The binder covers a surface of a cyclic nucleotide-binding domain-containing protein from Xanthomonadaceae, where several strands, a stretch of helix and the surrounding loops present a mixture of nonpolar and charged side chains. The binder itself is a helical miniprotein of 65 residues.

Target sequence: MGTGIVERLAADDGRRLIAALAEFRLLAGLDAAAAQLAQAGELLDVGTGQAFITQGAPETDVFFIVSGSVDVLVNGKVVNTRRAGDHVGEMAAIEPAQLRAATVTAREPTVVLKVPEIDFSRLRIHTPSSGGGWPRPFRAV

Starting binder sequence: SPIDEFFEQQREIYEMLDRLEEYNEEAWKEAKQMFYVAQDGGAEEQLDELKRILRRYEEEEREAR

Structure prediction before any mutation:
């Protein structure tokens, strides 16, 4: 069932993946950004119950949920659920020294696009760069 | 653009957290943890709720002066 989804999304030079990413609210009207993410990211199958973000871990990748759904856990308790069309794990683009605050596990067979923090932060390049008066926790890109 | 608006919301929340640290450190610790959890696996609505909570603290601080 889910084992064929990654192959289909990656086929045709990633055309279907780009189309799926373009449907994300975060990327609405930003077809070039969708293409950049598709190129930079890695598609992963995540089995039911598998974690791909672990509370306390130092990893910084951002994940786009292309298919399926996930649970968000803090100290072992589910505090939220996310599904296709959502992204998770962007804290490193904002506060790179902060360890993961939550664990994210697949509720069902799930496909995610794993994107390096730097490539996610690059999307921000369209915002004005002004240094004065901004909080120090935001990372300059 | 939607992604620019996303980053602007993050900046706004960070500024409110910076101010909260100065006048209510206990609330700041809790609010900061809420922010980090929302970023790693939360929803936009959790960020909206956090912003409403932070505004309430600012209103209360202003009235206490």
């Amino acid at each position: 069932m889910g084992t064929g989804i990654v192959e289909r999304l990656a086929a045709d030079d990633g055309r279907r993946l780009i189309a799926a990413l373009a449907e994300f609210r975060l990327l609405a009207g930003l077809d070039a950004a969708a293409a950049q993410l598709a190129q930079a990211g890695e598609l992963l199958d995540v089995g039911t119950g598998q974690a791909f973000i672990t509370q306390g871990a130092p990893e910084t990748d951002v994940f786009f949920i292309v298919s399926g759904s996930v649970d968000v856990l803090v100290n072992g308790k589910v505090v939220n659920t996310r599904r296709a069309g959502d992204h998770v794990g962007e804290m490193a683009a904002i506060e790179p020294a902060q360890l993961r605050a939550a664990t994210v596990t697949a509720r069902e067979p799930t496909v995610v696009l794993k994107v390096p923090e730097i490539d996610f932060s690059r999307l921000r390049i369209h915002t004005p760069s002004s240094g004065g008066g901004w909080p120090r926790p935001f990372r300059a890109v | 653009s939607p992604i620019d608006e996303f980053f602007e919301q993050q900046r706004e929340i960070y500024e409110m957290l910076d101010r909260l640290e100065e006048y209510n450190e206990e609330a700041w610790k809790e609010a900061k943890q809420m922010f980090y959890v929302a970023q790693d696996g939360g929803a936009e609505e959790q960020l909206d709720e956090l912003k409403r909570i932070l505004r309430r603290y600012e209103e209360e601080e202003r009235e206490a002066r």

All structures and binding effects described here are computational predictions, with no experimental measurement behind them. Each design is made from the best one so far, called the reference, and compared with it. The first reference is the starting binder, which cannot be placed on the target with confidence.

R11D/Y14W likely leaves complex formation unaffected. The mutations reverse a charge and enlarge an aromatic ring in the binder's first helix. Neither version has a reliable binding mode, so there are no contacts to compare, and the reference stays.

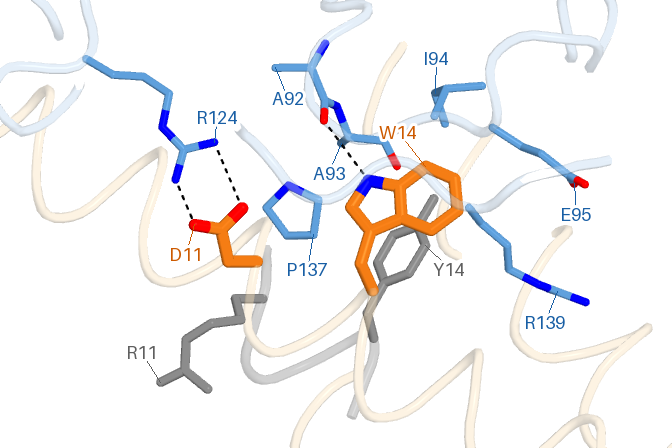
R11D/Y14W near target Ala93, Ile94 and Arg124, with old side chains in gray, new ones in orange and target residues in blue. Here and below, any dashes link polar atoms that lie close in one sampled model; the text goes by what most predictions agree on, which may be fewer bonds.

The binder is next modified through I3L/A43D, and its predicted affinity rises. A defined complex emerges. Leu3, in the first helix, lies against target Leu26, Leu30 and Leu123 and forms a backbone hydrogen bond with Leu26. Asp43, in a binder loop, hydrogen-bonds to target Asn80. Each side chain suits its surroundings, one nonpolar and the other polar, though their contributions cannot be separated. This design becomes the reference.

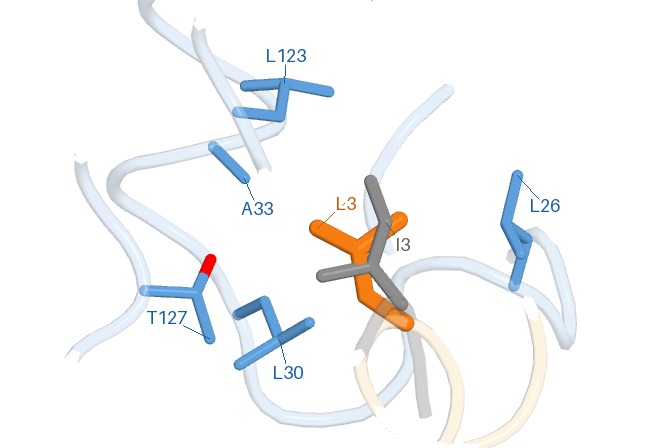
I3L beside target Leu26, Leu30 and Leu123.

With V37M/E44D, predicted binding deteriorates sharply. In the reference, Val37 of the second helix touches target Val74, and Glu44 of the third helix forms a salt bridge with target Arg25. The mutant has no dependable placement. Methionine may be too long for the first contact, or aspartate too short for the second. Both are discarded.

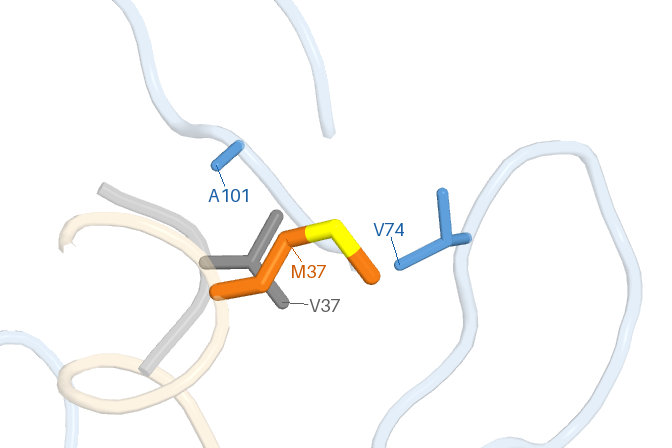
V37M near target Val74 and Ala101.

K32Y likely disfavors complex formation, and strongly. Lys32, in the binder's second helix, rests against target Phe138. An aromatic ring might seem a good partner for phenylalanine, yet the binding mode becomes uncertain. The site may need lysine's flexibility or charge, although the contacts do not say which. Lys32 is retained.

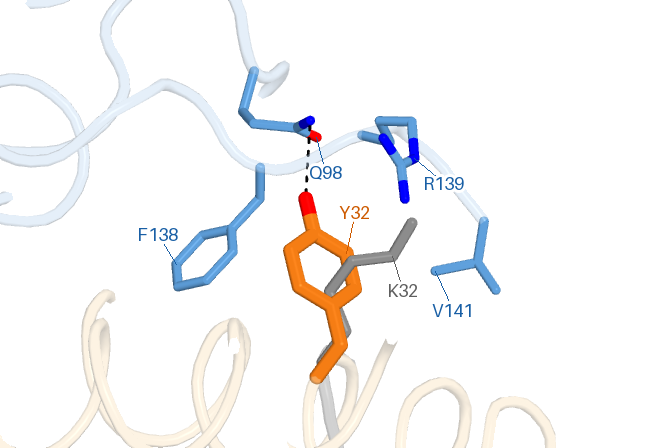
K32Y among target Gln98, Phe138, Arg139 and Val141.

When the binder is modified through G41A, its computed affinity rises. Gly41, at the end of the second helix, only grazes target Val72, Arg82, His87 and Val88, whereas the added methyl group settles against Val72. Alanine probably fills a small gap, and it also favors a helix more than glycine does. Elsewhere, binder Gln10 gains a hydrogen bond to target Glu90, and binder Asp40 shifts its packing from target Arg100 to Met91. The mutation is carried forward.

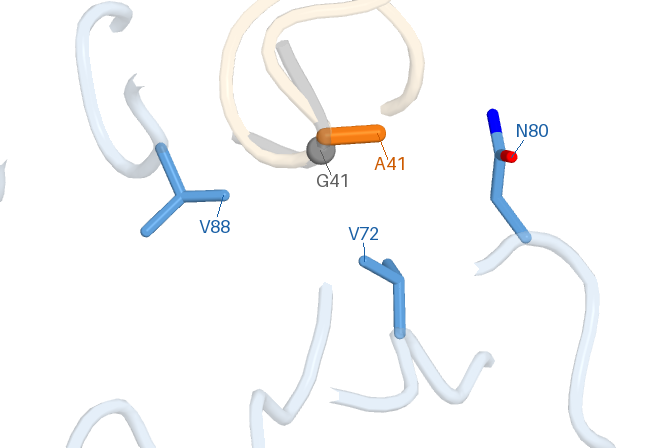
G41A beside target Val72, Asn80 and Val88.

For D18F/R19Q/Q39W, predicted binding falls far below the reference, and no reliable complex remains. Binder Asp18 had formed salt bridges with target Arg136 and Arg139, which phenylalanine cannot do. Binder Gln39 had fitted against target Glu90 and Met91, where tryptophan may be too bulky. Binder Arg19 had no persistent contact. The loss cannot be assigned to any one mutation, and none is kept.

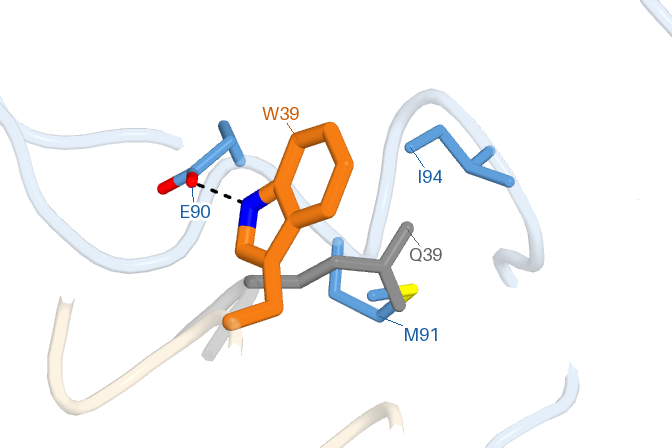
Q39W beside target Glu90, Met91 and Ile94.

D4M/Q10K/D40L likely disfavors complex formation by a wide margin. In the reference, binder Asp4 only brushes target Ile125, but Gln10 hydrogen-bonds to target Glu90 and touches Ile94 and Trp134. Binder Asp40 forms a salt bridge with target Arg100 and hydrogen bonds to the backbone of Gly89 and Ala101. The mutant cannot be positioned with confidence. Disturbing these polar contacts together may be responsible, but this says little about any one mutation. The reference stays.

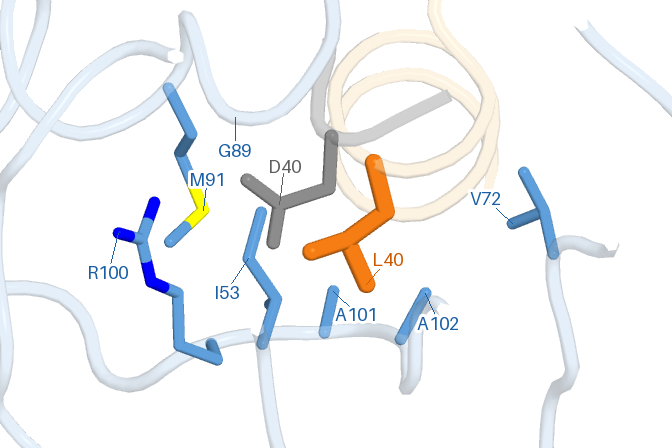
D40L, overlaid on the earlier design's pose, near target Gly89, Met91, Arg100 and Ala101.

Modification through Q39L raises the binder's predicted affinity. Like glutamine, leucine at this second-helix position forms a backbone hydrogen bond to target Glu90 and lies against Glu90 and Met91, but it also reaches Ile94. A nonpolar side chain of moderate size appears to suit this greasy stretch of loop. Other contacts shift: binder Phe7 gains target Leu123, while binder Tyr36 loses its hydrogen bond to target Gln98. This design is the new reference.

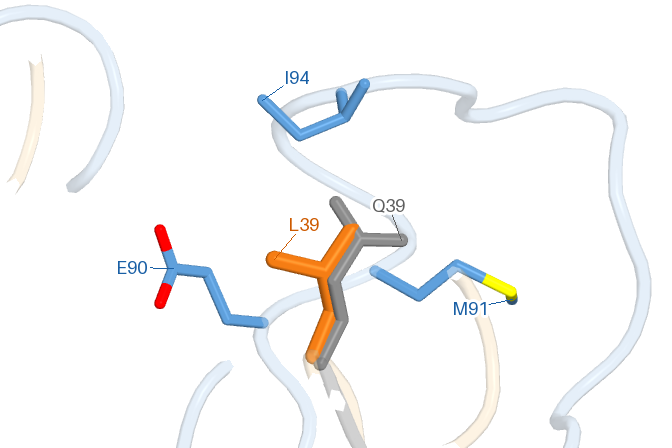
Q39L beside target Glu90, Met91 and Ile94.

With F6Y/Y36D, predicted binding improves over the reference. Tyr6, in the first helix, preserves the phenylalanine's contacts with target Leu26, His87 and Glu90 and adds hydrogen bonds to His87 and Glu90. A hydroxyl is a natural addition where a ring already sits beside polar groups. In the second helix, Asp36 still touches target Met91, gives up Glu95, and hydrogen-bonds to Gln98. Either mutation could account for the gain, and both are kept.

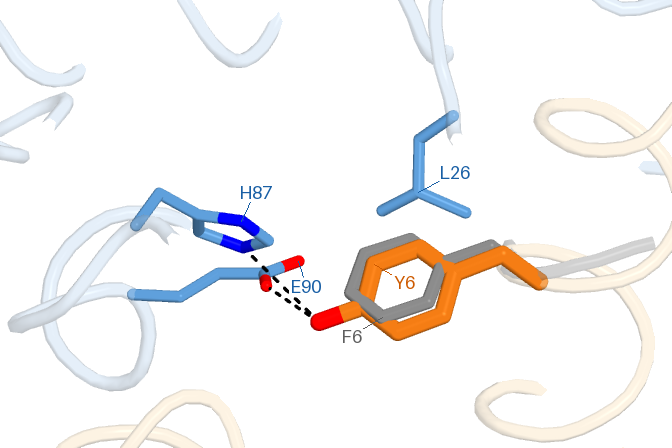
F6Y among target Leu26, His87 and Glu90.

D4M/R11D/D40L likely favors complex formation. Binder Met4 keeps the aspartate's contact with target Thr127 and extends to Ser130. Binder Arg11 had lain against target Ser130 and Trp134, whereas Asp11 forms a salt bridge with Arg124. Binder Leu40 gives up the aspartate's hydrogen bonds to the backbone of target Met91 and Ala101, but nestles against Gly89, Arg100, Ala101 and Ala102, with backbone hydrogen bonds to Gly89 and Glu90.

All three are carried forward. Each has already appeared in a design that was set aside, which suggests that a mutation's value depends on its companions and on the rest of the interface.

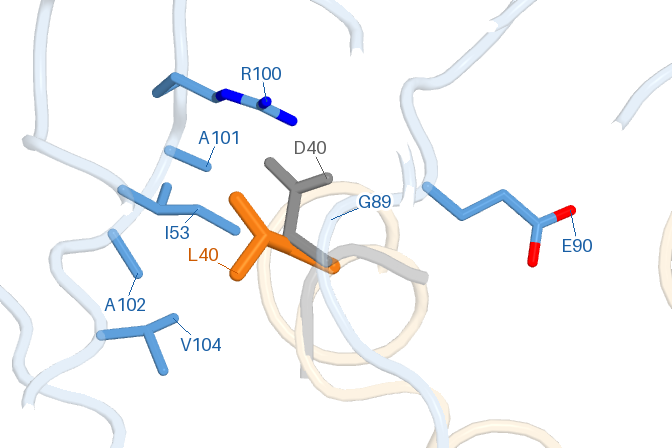
D40L among target Gly89, Glu90, Arg100, Ala101 and Ala102.

The binder is modified through Q9V/Q10K/W28F, and its predicted affinity holds steady. Binder positions 9 and 28 make no lasting target contact before or after. Gln10 hydrogen-bonds to both target Glu90 and Arg124, while Lys10 forms a salt bridge with Glu90 but brings its positive charge close to Arg124. Attraction and repulsion may roughly cancel. The reference is unchanged.

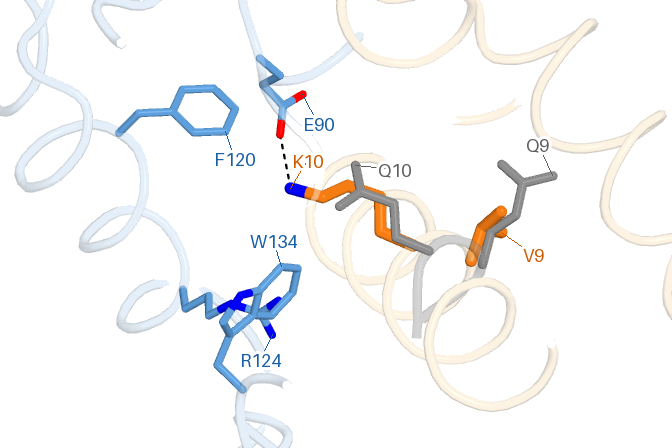
Q9V/Q10K near target Glu90, Phe120, Arg124 and Trp134.

For E8A/Q10K, computed binding again matches the reference. Binder position 8 stays clear of the target, and Lys10 makes the same exchange, pairing with target Glu90 at the price of approaching Arg124. Glutamine, which can both donate and accept hydrogen bonds, seems to serve equally well between opposite charges. Neither mutation is adopted.

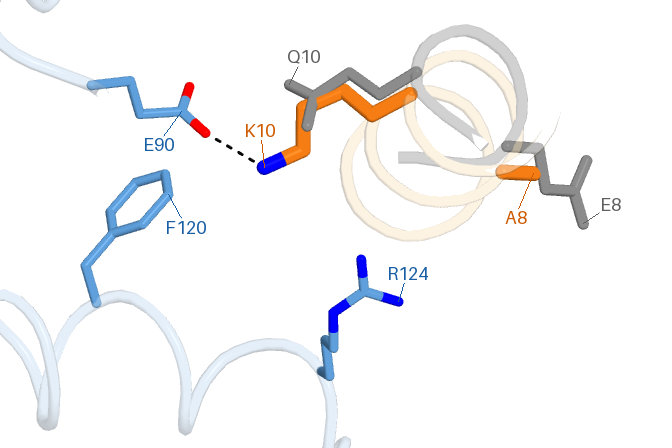
E8A/Q10K near target Glu90, Phe120 and Arg124.

P2F likely disfavors complex formation to a large degree. Pro2, at the start of the binder's first helix, hardly reaches target Arg25 and Leu26, while phenylalanine lies against both. Farther along that helix, however, Tyr14 loses its packing with target Ala93. The ring may nudge the helix out of place, or proline may be needed to start it cleanly. Added contact alone does not explain the result, and Pro2 stays.

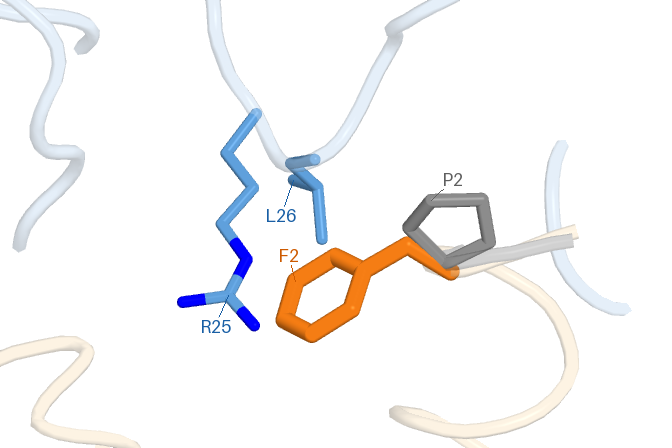
P2F beside target Arg25 and Leu26.

Modification through S1D/L3E lowers the predicted affinity steeply. Binder Ser1 had only skimmed target Thr127, but Leu3 had been seated among target Leu26, Leu30, Leu123 and Thr127. The binder now adopts a different pose, in which neither new residue holds a contact. The cost of placing a charge among leucines is the more plausible cause, though it is not isolated. Both mutations are dropped.

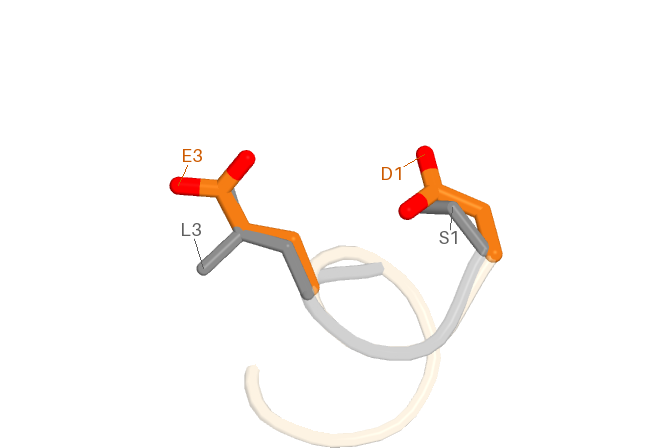
S1D/L3E, with the old binder overlaid on the new pose and no target residue near enough to draw.

With E12R/D18K/W28F, predicted binding holds steady. None of the three original binder residues has a stable contact in the current reference. Arg12 remains free, while Lys18 and Phe28 both meet target Phe138. Binder Lys32 gains a salt bridge with target Glu95, but binder Tyr14 loses its hold on target Ala93. Gains and losses may balance, and the reference stays.

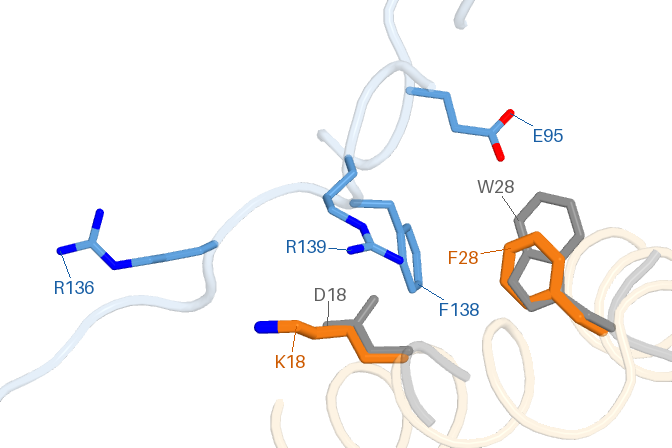
D18K/W28F near target Glu95, Arg136, Phe138 and Arg139.

M4E/E21K/D36S likely leaves complex formation unaffected. Binder Met4 touches target Thr127 and Ser130, whereas glutamate only grazes Thr127. Binder position 21 stays out of contact, and position 36 sits at the fringe of target Ala92, Gln98 and Ala101 as either aspartate or serine. This tolerance suggests that Met4 and Asp36 contribute little here. The reference is retained.

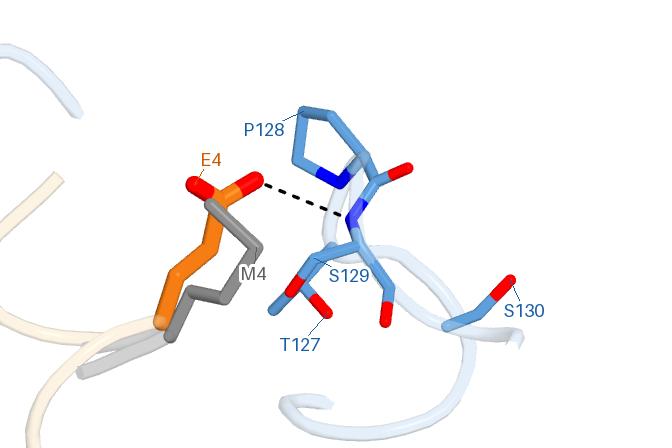
M4E beside target Thr127, Pro128, Ser129 and Ser130.

When the binder is modified through Y14V, its predicted affinity falls sharply. Tyr14, in the first helix, spreads over target Ala92, Ala93 and Ile94 and hydrogen-bonds to the backbone of Ala93. With valine, no trustworthy complex is obtained. The short, branched side chain probably cannot reach this loop, and it is also less favorable in a helix. Tyr14 is kept.

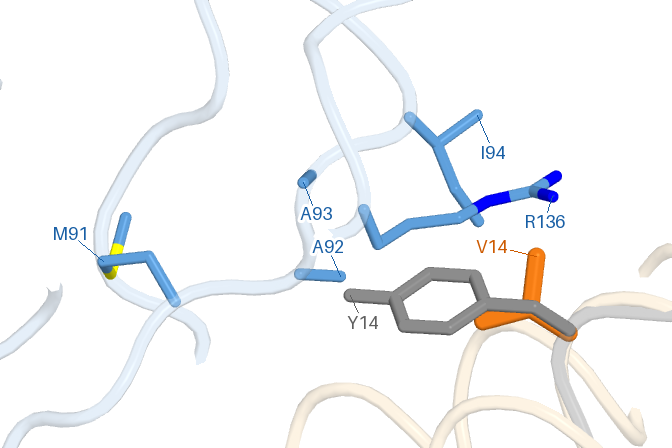
Y14V, overlaid on the earlier design's pose, near target Ala92, Ala93 and Ile94.

With F7M, predicted binding deteriorates greatly. Phe7, in the binder's first helix, rests against Phe120, Leu123 and Arg124 on a target helix. The mutant binds in another pose in the model, with Met7 making no consistent contact. Since methionine is also nonpolar, the site appears to need the broad, rigid shape of the ring. The mutation is discarded.

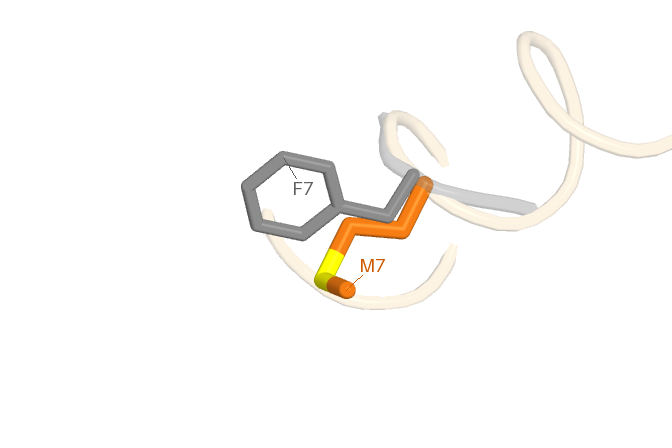
F7M, with the old binder overlaid on the new pose and no target residue near enough to draw.

F7D likely disfavors complex formation strongly as well. The pose again changes, and binder Asp7 keeps none of the ring's contacts with target Phe120, Leu123 and Arg124. Although aspartate could in principle pair with the arginine, no such bridge forms. Both substitutions point to a need for aromatic packing, and Phe7 stays.

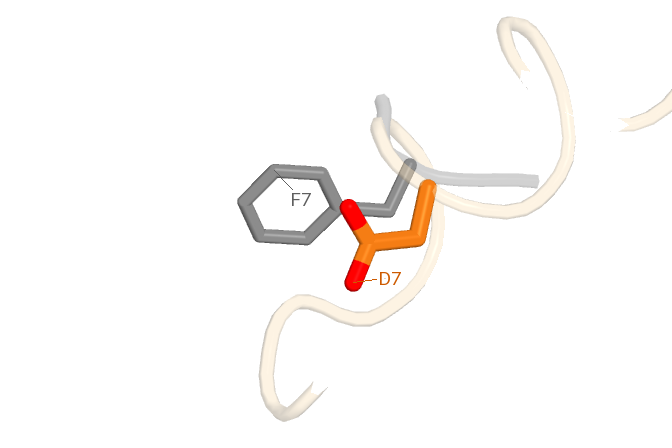
F7D, with the old binder overlaid on the new pose and no target residue near enough to draw.

The best design overall therefore carries I3L/D4M/F6Y/R11D/Y36D/Q39L/D40L/G41A/A43D. It is predicted to bind far better than the starting binder, and its interface is modelled with confidence.

Final binder sequence: SPLMEYFEQQDEIYEMLDRLEEYNEEAWKEAKQMFDVALLAGDEEQLDELKRILRRYEEEEREAR

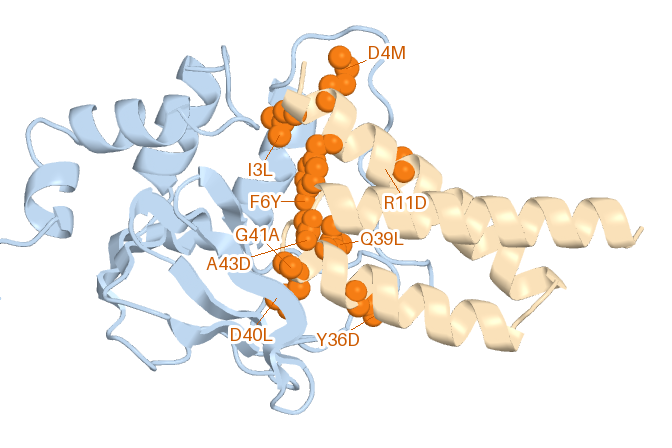
The final complex, with the target in pale blue, the binder in pale orange and side chains that differ from the start as orange spheres.

On this target, the predictions favor a first helix anchored by nonpolar and aromatic side chains: leucine at binder position 3 among target Leu26, Leu30 and Leu123, phenylalanine at 7 against Phe120 and Leu123, and tyrosine at 14 over Ala92 to Ile94. Of these, Phe7 and Tyr14 have the clearest support from single mutations. Polar partners complete that helix, with Tyr6 bonding to target His87 and Glu90, Gln10 bridging Glu90 and Arg124, and Asp11 pairing with Arg124.

In the second helix, the predictions favor leucines at binder positions 39 and 40 against the target loops around Glu90 and Ala101, alanine at 41, and retention of Lys32 beside target Ile94 and Val37 beside Val74. Acidic residues follow, with binder Asp43 meeting target Asn80 and Arg82, and Glu44 meeting Arg25. Binder positions 4, 8, 9, 12, 21, 28 and 36 appear tolerant of the changes tried. The predictions argue against removing the rings at 7 and 14, placing an aromatic ring at 2 or 32 and, less certainly, introducing a charge at 3 or a very bulky side chain at 39.